Researcher: A glutamine on one strand of the target, a DUF2835 domain-containing protein from Gammaproteobacteria, pairs backbone to backbone with this nanobody's CDR3.

The target is: MNEIIVDLRISSDEYLKLYQGVARVVSVRARDGRRVQFPASILQPWVSREGIRGCFRIRFNDAGKLQDIQRLG

The starting nanobody is: QVKLEESGGGSVQAGGSLRLSCAASGHTSSNYEMGWFRQVPGKEREGVARILVVLGNKWYADSVRDRFTISQDNAKNTVYLQMNSLKLEDTAIYYCTLIDYGGVLFVSLITVWGQGTQVTVSS

In silico complex, binder last:
């Protein structure tokens, strides 16, 4: 089981714009320096009027398939 | 090569219900969403509902929230769109989509479109 930790600071306007395209992808650099990309939809539980802010742990298997995501702070 | 097999659709009176189905065939070991876009002739396609198959996260357009429900049957690689309380403005061609995001570290972005299914709501 692999994991990465990302710090996200996405405004409500930016999150809305992610839904304007066919594919809605977040691309960020994780704390360990690796560039990661994942569907914006995994963040839906944490969307607020202020957008998305927090630290998230994303777990994935050796093939890169998502297993879970958890807000850490 | 992923293929989408669409079924469901047809004509119904306003207030009625329909259920769309979309089965994916072909291998994918990646993160993907399935769902529907719809298009009224002469207008742009709009997203209706999507589900991230691996984790079950769902999204709905505001215009269909609380009336439409997307669900999945992982054993059959099939997603369903239950459309309740249908309105005249729901009349459109509904396109099943599969969006393949690749892996978390292995970026690949591929979108597959179905052939479309007519939904007609009459008064």
């Amino acid at each position: 089981m692999n994991e990465i930790i990302v710090d996200l600071r996405i405004s409500s306007d930016e999150y809305l714009k992610l839904y304007q395209g066919v594919a809605r992808v977040v691309s960020v650099r994780a704390r360990d320096g690796r560039r990661v990309q994942f569907p914006a939809s995994i963040l839906q539980p944490w969307v607020s009027r202020e957008g998305i802010r927090g630290c998230f742990r994303i777990r994935f298997n050796d093939a890169g398939k998502l297993q879970d995501i958890q807000r850490l702070g | 090569q992923v293929k989408l097999e669409e079924s469901g659709g047809g004509s119904v009176q306003a207030g009625g219900s329909l259920r769309l189905s979309c089965a994916a065939s072909g291998h994918t070991s990646s993160n993907y969403e399935m769902g529907w876009f719809r298009q009224v002739p002469g207008k742009e396609r709009e997203g209706v509902a999507r589900i991230l198959v691996v984790l079950g996260n769902k999204w709905y357009a505001d215009s269909v929230r609380d009336r439409f429900t997307i669900s999945q049957d992982n054993a059959k690689n099939t997603v369903y769109l239950q459309m309740n309380s249908l309105k005249l403005e729901d009349t459109a061609i509904y396109y099943c989509t599969l969006i393949d995001y690749g892996g978390v570290l292995f970026v690949s972005l591929i979108t597959v479109w179905g052939q479309g299914t007519q939904v007609t709501v009459s008064s």

Modeller: That is target Q37, numbering each chain sequentially rather than by an antibody scheme. All structures here are predicted, and every outcome is computed from them, not measured.

Researcher: What about binder substitutions N57L in CDR2 and V107P and L109V in CDR3? N57 hydrogen-bonds to target S41's backbone, V107 rests on target Q37, and L109 grazes target V25.

Modeller: The modelled interface improves greatly, making this the best design so far. L57 trades the hydrogen bond for contact with target I42, P107 stays on Q37, and V109 makes only light contacts. Hydrophobic packing or a stiffer loop may help, but their effects are inseparable here.

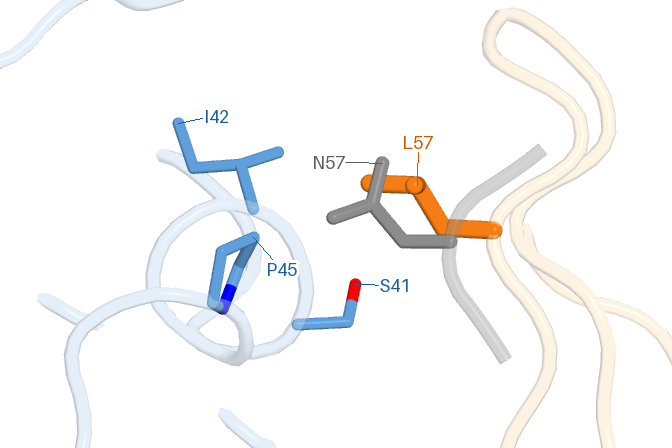
N57L is shown with the old side chain gray, the new one orange, and target S41, I42 and P45 blue. Here and below, any dashes link polar atoms that lie close in one sampled model; some don't hold up in repeat predictions, and the text doesn't count them.

Researcher: On that design, how does S30K fare? This CDR1 serine touches target K65.

Modeller: It is strongly disfavored by the calculation, with no reliable placement of the nanobody. The spot may need a small residue, and lysine also brings like charges together.

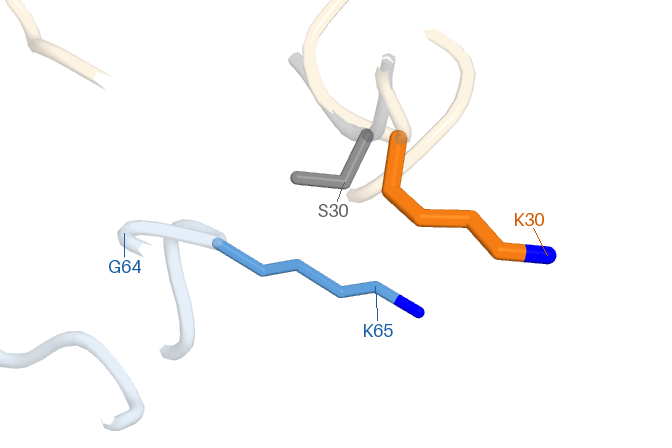
S30K is laid onto the earlier pose beside target G64 and K65.

Researcher: And S30T, L52V and T111L? S30 meets target K65, CDR2's L52 meets target P39, and CDR3's T111 brushes target V22.

Modeller: This candidate is computed to be highly unfavorable. Its binding geometry is uncertain, so contacts cannot identify the cause.

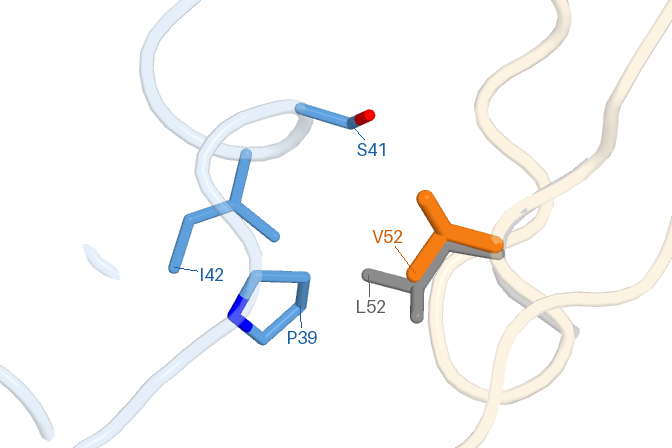
L52V is shown with target P39, S41 and I42.

Researcher: What does Y101R do in CDR3? The tyrosine lies against target V25 and P39 and hydrogen-bonds to target R24's backbone, while its own backbone bonds to Q37.

Modeller: The modelled interface deteriorates sharply, and no dependable pose emerges. Arginine probably cannot replace a flat ring on that nonpolar patch.

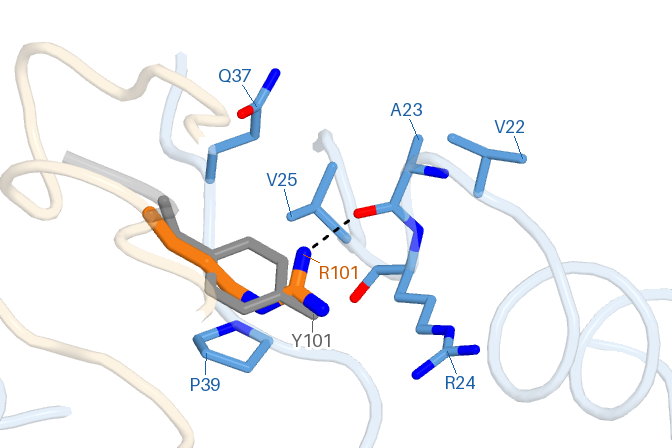
Y101R appears with target R24, V25, Q37 and P39.

Researcher: How about L57I, G103L and P107I? L57 contacts target I42, CDR3's G103 skims target Q37 and G64, and P107 sits on Q37.

Modeller: The calculation strongly disfavors them. On the target, the new residues add contacts with Q44, A63, V25 and F38, but binder R50 loses its hydrogen bond to target V22's backbone. The extra bulk may displace useful interactions.

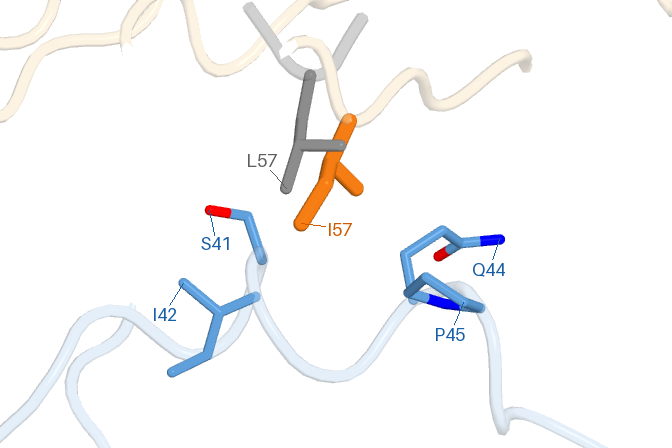
L57I is shown with target I42 and Q44.

Researcher: What of S30Y, N31K and P107L? S30 and P107 touch target K65 and Q37 respectively. CDR1's N31 lies against target K65 and L66 and bonds to the G64 and L66 backbones.

Modeller: They are computed to be very unfavorable, leaving the pose unresolved. Losing asparagine's short-range hydrogen bonds is one possible cause.

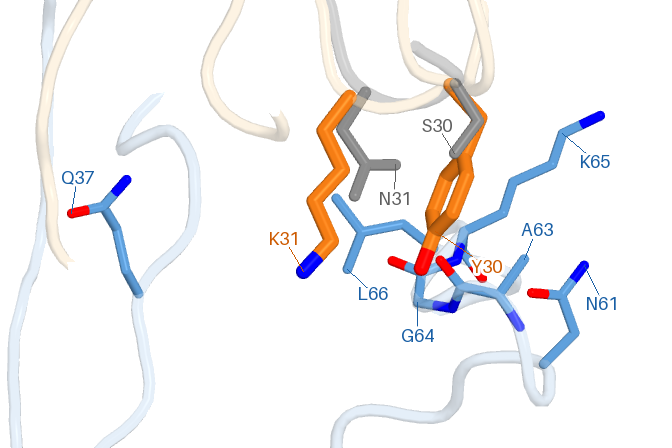
N31K and S30Y are laid onto the earlier pose near target G64, K65 and L66.

Researcher: And L57N, L105I and V109E? L57 meets target I42, CDR3's L105 meets target R34 and F60, and V109 grazes target A23, V25 and Q37.

Modeller: The modelled interface deteriorates greatly. N57 regains its bond to target S41 and I105 contacts target I4, V36 and F60, while E109 stays peripheral. Binder L52 leaves target P39, suggesting the disturbance spreads.

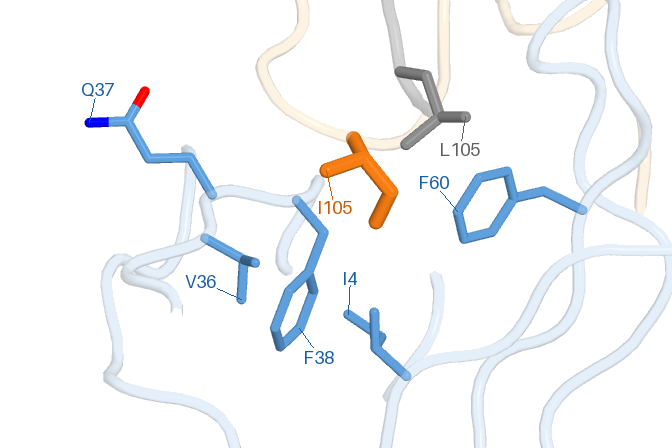
L105I appears near target I4, V36 and F60, with the old binder laid onto the new pose.

Researcher: What about I99R, Y101F and S108D in CDR3? I99 covers target V22 and A23, Y101 engages target R24, V25, Q37 and P39, and S108's backbone bonds to Q37.

Modeller: This candidate is heavily disfavored, and the pose shifts. R99 lands by target Y19 and R24, F101 retains only P39, and D108 has no steady partner. Repulsion between the arginines and lost hydrogen bonds could both contribute.

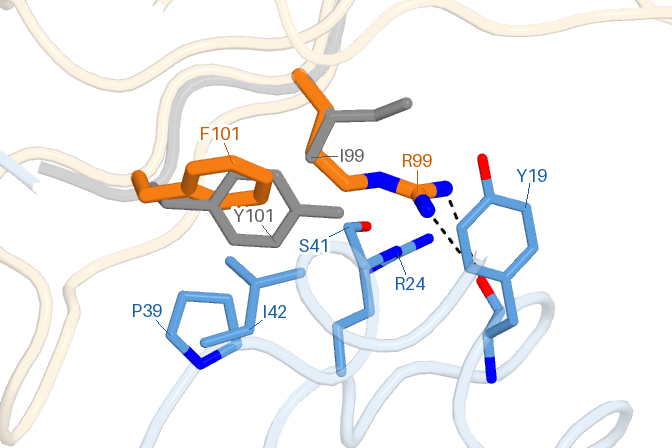
Y101F and I99R appear near target Y19, R24 and P39, with the old binder laid onto the new pose.

Researcher: How do G103A, P107F and V109Y fare? P107 rests on target Q37, which G103 and V109 only brush.

Modeller: They are computed to be strongly unfavorable. A103 meets target G64, both rings reach target V25, and Y109 bonds to target A23's backbone. However, binder R50 and Y101 lose their bonds to the target backbone, so the rings may crowd that region.

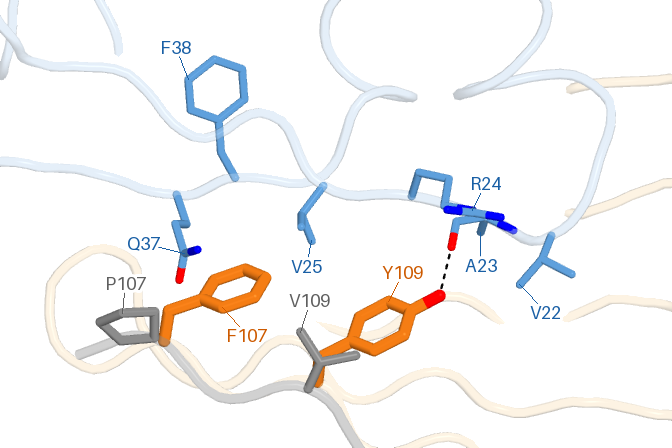
V109Y and P107F are shown with target A23, V25, Q37 and F38.

Researcher: What does T111I do, where threonine only grazes target V22?

Modeller: It is favored by the calculation and joins the best design so far. Isoleucine settles against V22, probably because it keeps threonine's branching while offering more nonpolar surface.

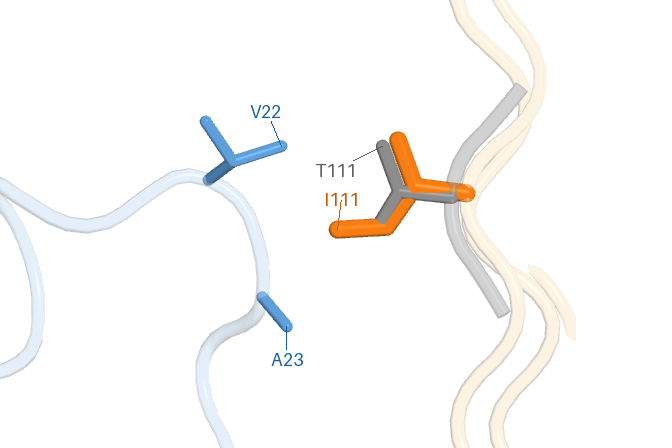
T111I is shown with target V22 and A23.

Researcher: And G103R, V104P and F106T in CDR3? G103 skims target Q37, A63 and G64, and F106 skims Q37. V104 contacts target V36, F60 and L66 and pairs with the Q37 and G64 backbones.

Modeller: The modelled interface improves, and all three carry forward. R103 lies along A63 and G64, bonding to A63's backbone. P104 keeps the Q37 pairing and touches F60 and G64, while T106 has no stable contact. The new bond or a more rigid loop may explain the gain.

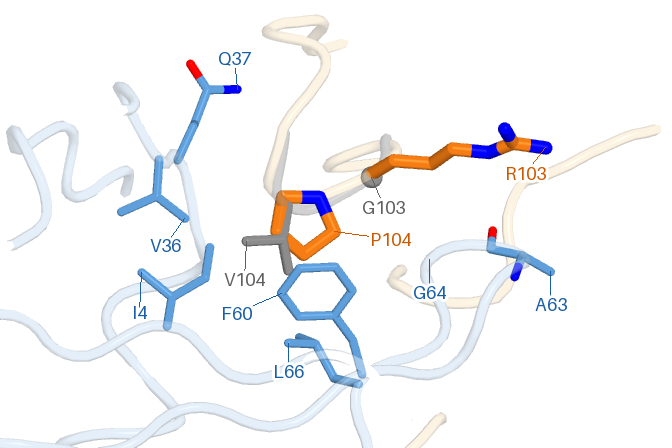
V104P and G103R appear with target Q37, F60, A63 and G64.

Researcher: What about N31T, L52V and V54P? N31 bonds to target G64 and L66, L52 touches target P39, and CDR2's V54 touches target K65 and L66.

Modeller: The calculation disfavors them by a wide margin. T31 reaches P39 and keeps the L66 bond but loses the one to G64. V52 and P54 largely disengage, suggesting these smaller residues cannot sustain CDR2's packing.

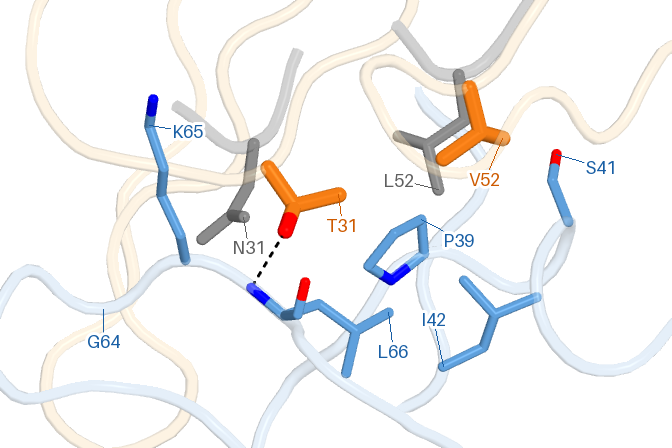
N31T and L52V appear with target P39, G64 and L66.

Researcher: How about R50S, Y101F and S108W? CDR2's R50 bonds to target V22's backbone and lies against target R24. Y101 engages target R24, V25 and P39, and S108 bonds to target Q37.

Modeller: The result is computed to be very unfavorable, without a trustworthy pose. Removing two side chains that bond to the same target loop may be responsible.

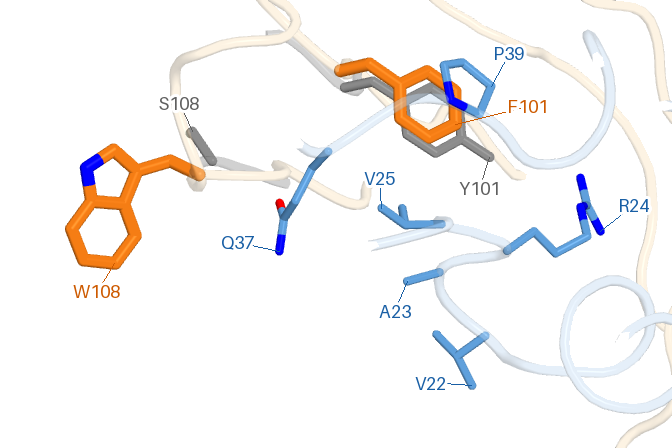
Y101F and S108W are shown with target R24, V25, Q37 and P39.

Researcher: And E33N, R50Q and L57H? CDR1's E33 hydrogen-bonds to target S41, R50 holds target V22 and R24, and L57 meets target I42.

Modeller: The modelled interface deteriorates severely. The nanobody cannot be placed with confidence, so the cause remains open.

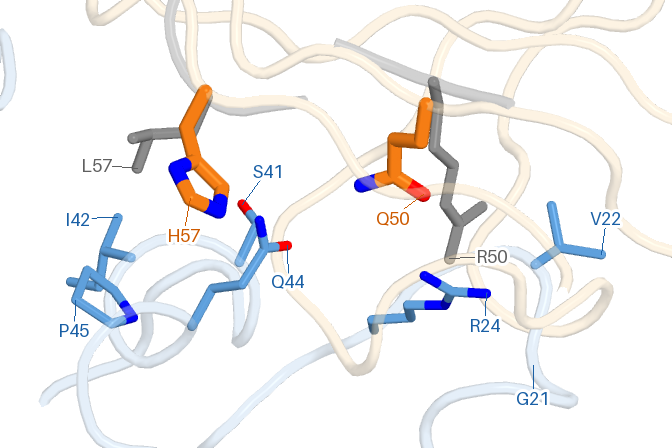
R50Q and L57H are laid onto the earlier pose near target V22, R24 and I42.

Researcher: What of R103G, T106F and V109K? R103 bonds to target A63, T106 lacks a steady partner, and V109 brushes target A23, V25 and Q37.

Modeller: This candidate is disfavored. K109 contacts A23 and F106 stays free, while glycine gives up the A63 bond, a plausible but unisolated cause.

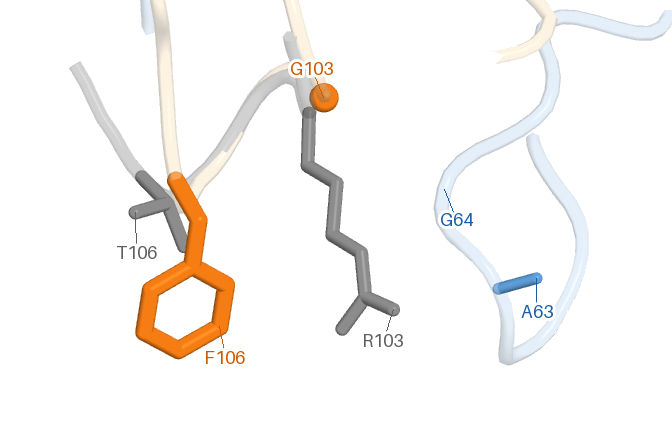
R103G and T106F appear with target A63 and G64.

Researcher: What does Y101F do alone? The tyrosine bonds to target R24's backbone and covers target V25 and P39.

Modeller: It is strongly disfavored by the calculation. The ring keeps both contacts, but the hydrogen bond disappears and binder I99 leaves target V22. The hydroxyl therefore seems to anchor this part of CDR3.

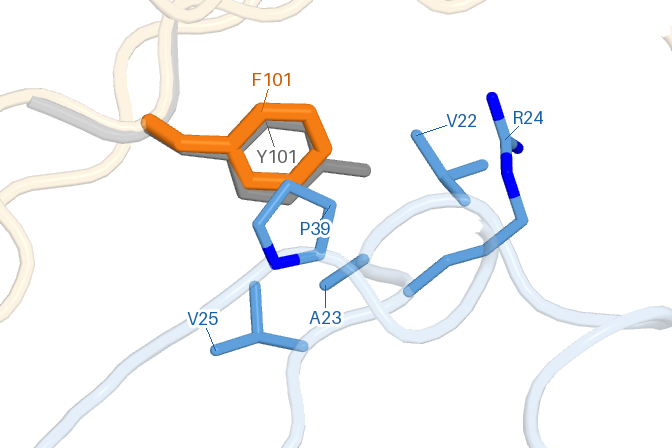
Y101F is shown with target R24, V25 and P39.

Researcher: And P104V? The proline pairs with target Q37 and touches target F60 and G64.

Modeller: The modelled interface deteriorates. Valine restores contact with target V36 and L66 and the G64 backbone bond, so contacts do not explain it. Proline may help by restricting the loop's shape.

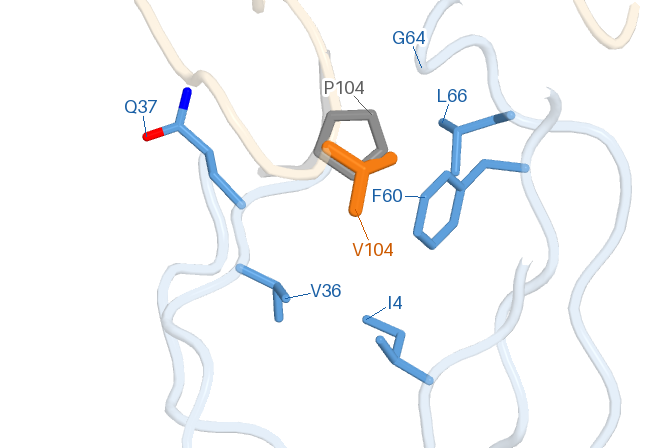
P104V appears with target V36, Q37, F60, G64 and L66.

Researcher: How do L52A, L55F and P104T fare? L52 touches target P39, CDR2's L55 touches target L66 and Q67, and P104 engages target Q37, F60 and G64.

Modeller: They are computed to be highly unfavorable. F55 adds target I42 and D68, and T104 bonds to G64, but A52 loses P39 and binder V54 loses target K65. Lost packing and rigidity may outweigh the additions.

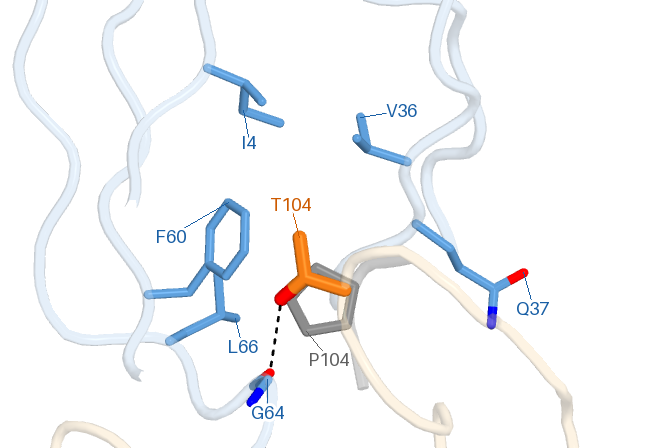
P104T is shown with target Q37, F60 and G64.

Researcher: What about R50L? The arginine bonds to target V22's backbone and sits against the likewise positive target R24.

Modeller: The calculation strongly disfavors it and yields no convincing pose. Arginine's reach and hydrogen bonding apparently matter more than any repulsion.

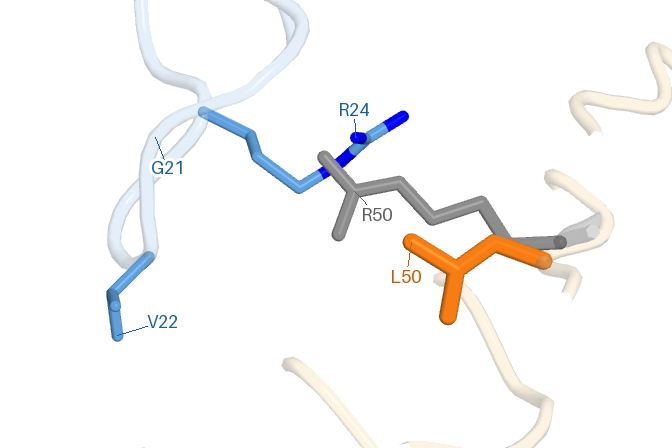
R50L appears with target G21, V22 and R24.

Researcher: Which design is best overall?

Modeller: The one carrying N57L, G103R, V104P, F106T, V107P, L109V and T111I. It is strongly favored over the start, and its interface is confidently predicted.

Its sequence is: QVKLEESGGGSVQAGGSLRLSCAASGHTSSNYEMGWFRQVPGKEREGVARILVVLGLKWYADSVRDRFTISQDNAKNTVYLQMNSLKLEDTAIYYCTLIDYGRPLTPSVIIVWGQGTQVTVSS

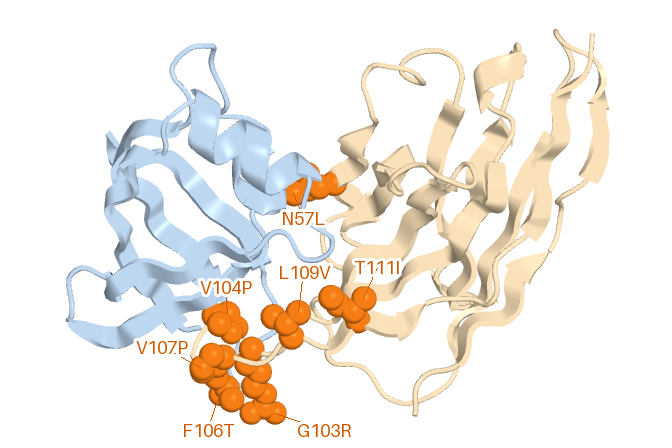
The final complex shows the target pale blue and the binder pale orange, with side chains that differ from the start as orange spheres.

Researcher: What does this target want from a binder?

Modeller: The predictions favor side chains that reach its loop backbone, especially binder R50 and Y101 at target V22 and R24. Single substitutions also support proline at binder position 104, beside target Q37, isoleucine at 111 against target V22, and serine over lysine at 30.

Evidence from combined substitutions is less certain, but points to hydrogen bonding from binder N31 and R103 and nonpolar packing from L52, L57 and P107 onto target P39, I42 and Q37 respectively. The predictions argue against removing the tyrosine hydroxyl, replacing R50 to relieve like charges, trimming CDR2's hydrophobic residues, or adding CDR3 bulk that gains contacts at the expense of existing hydrogen bonds.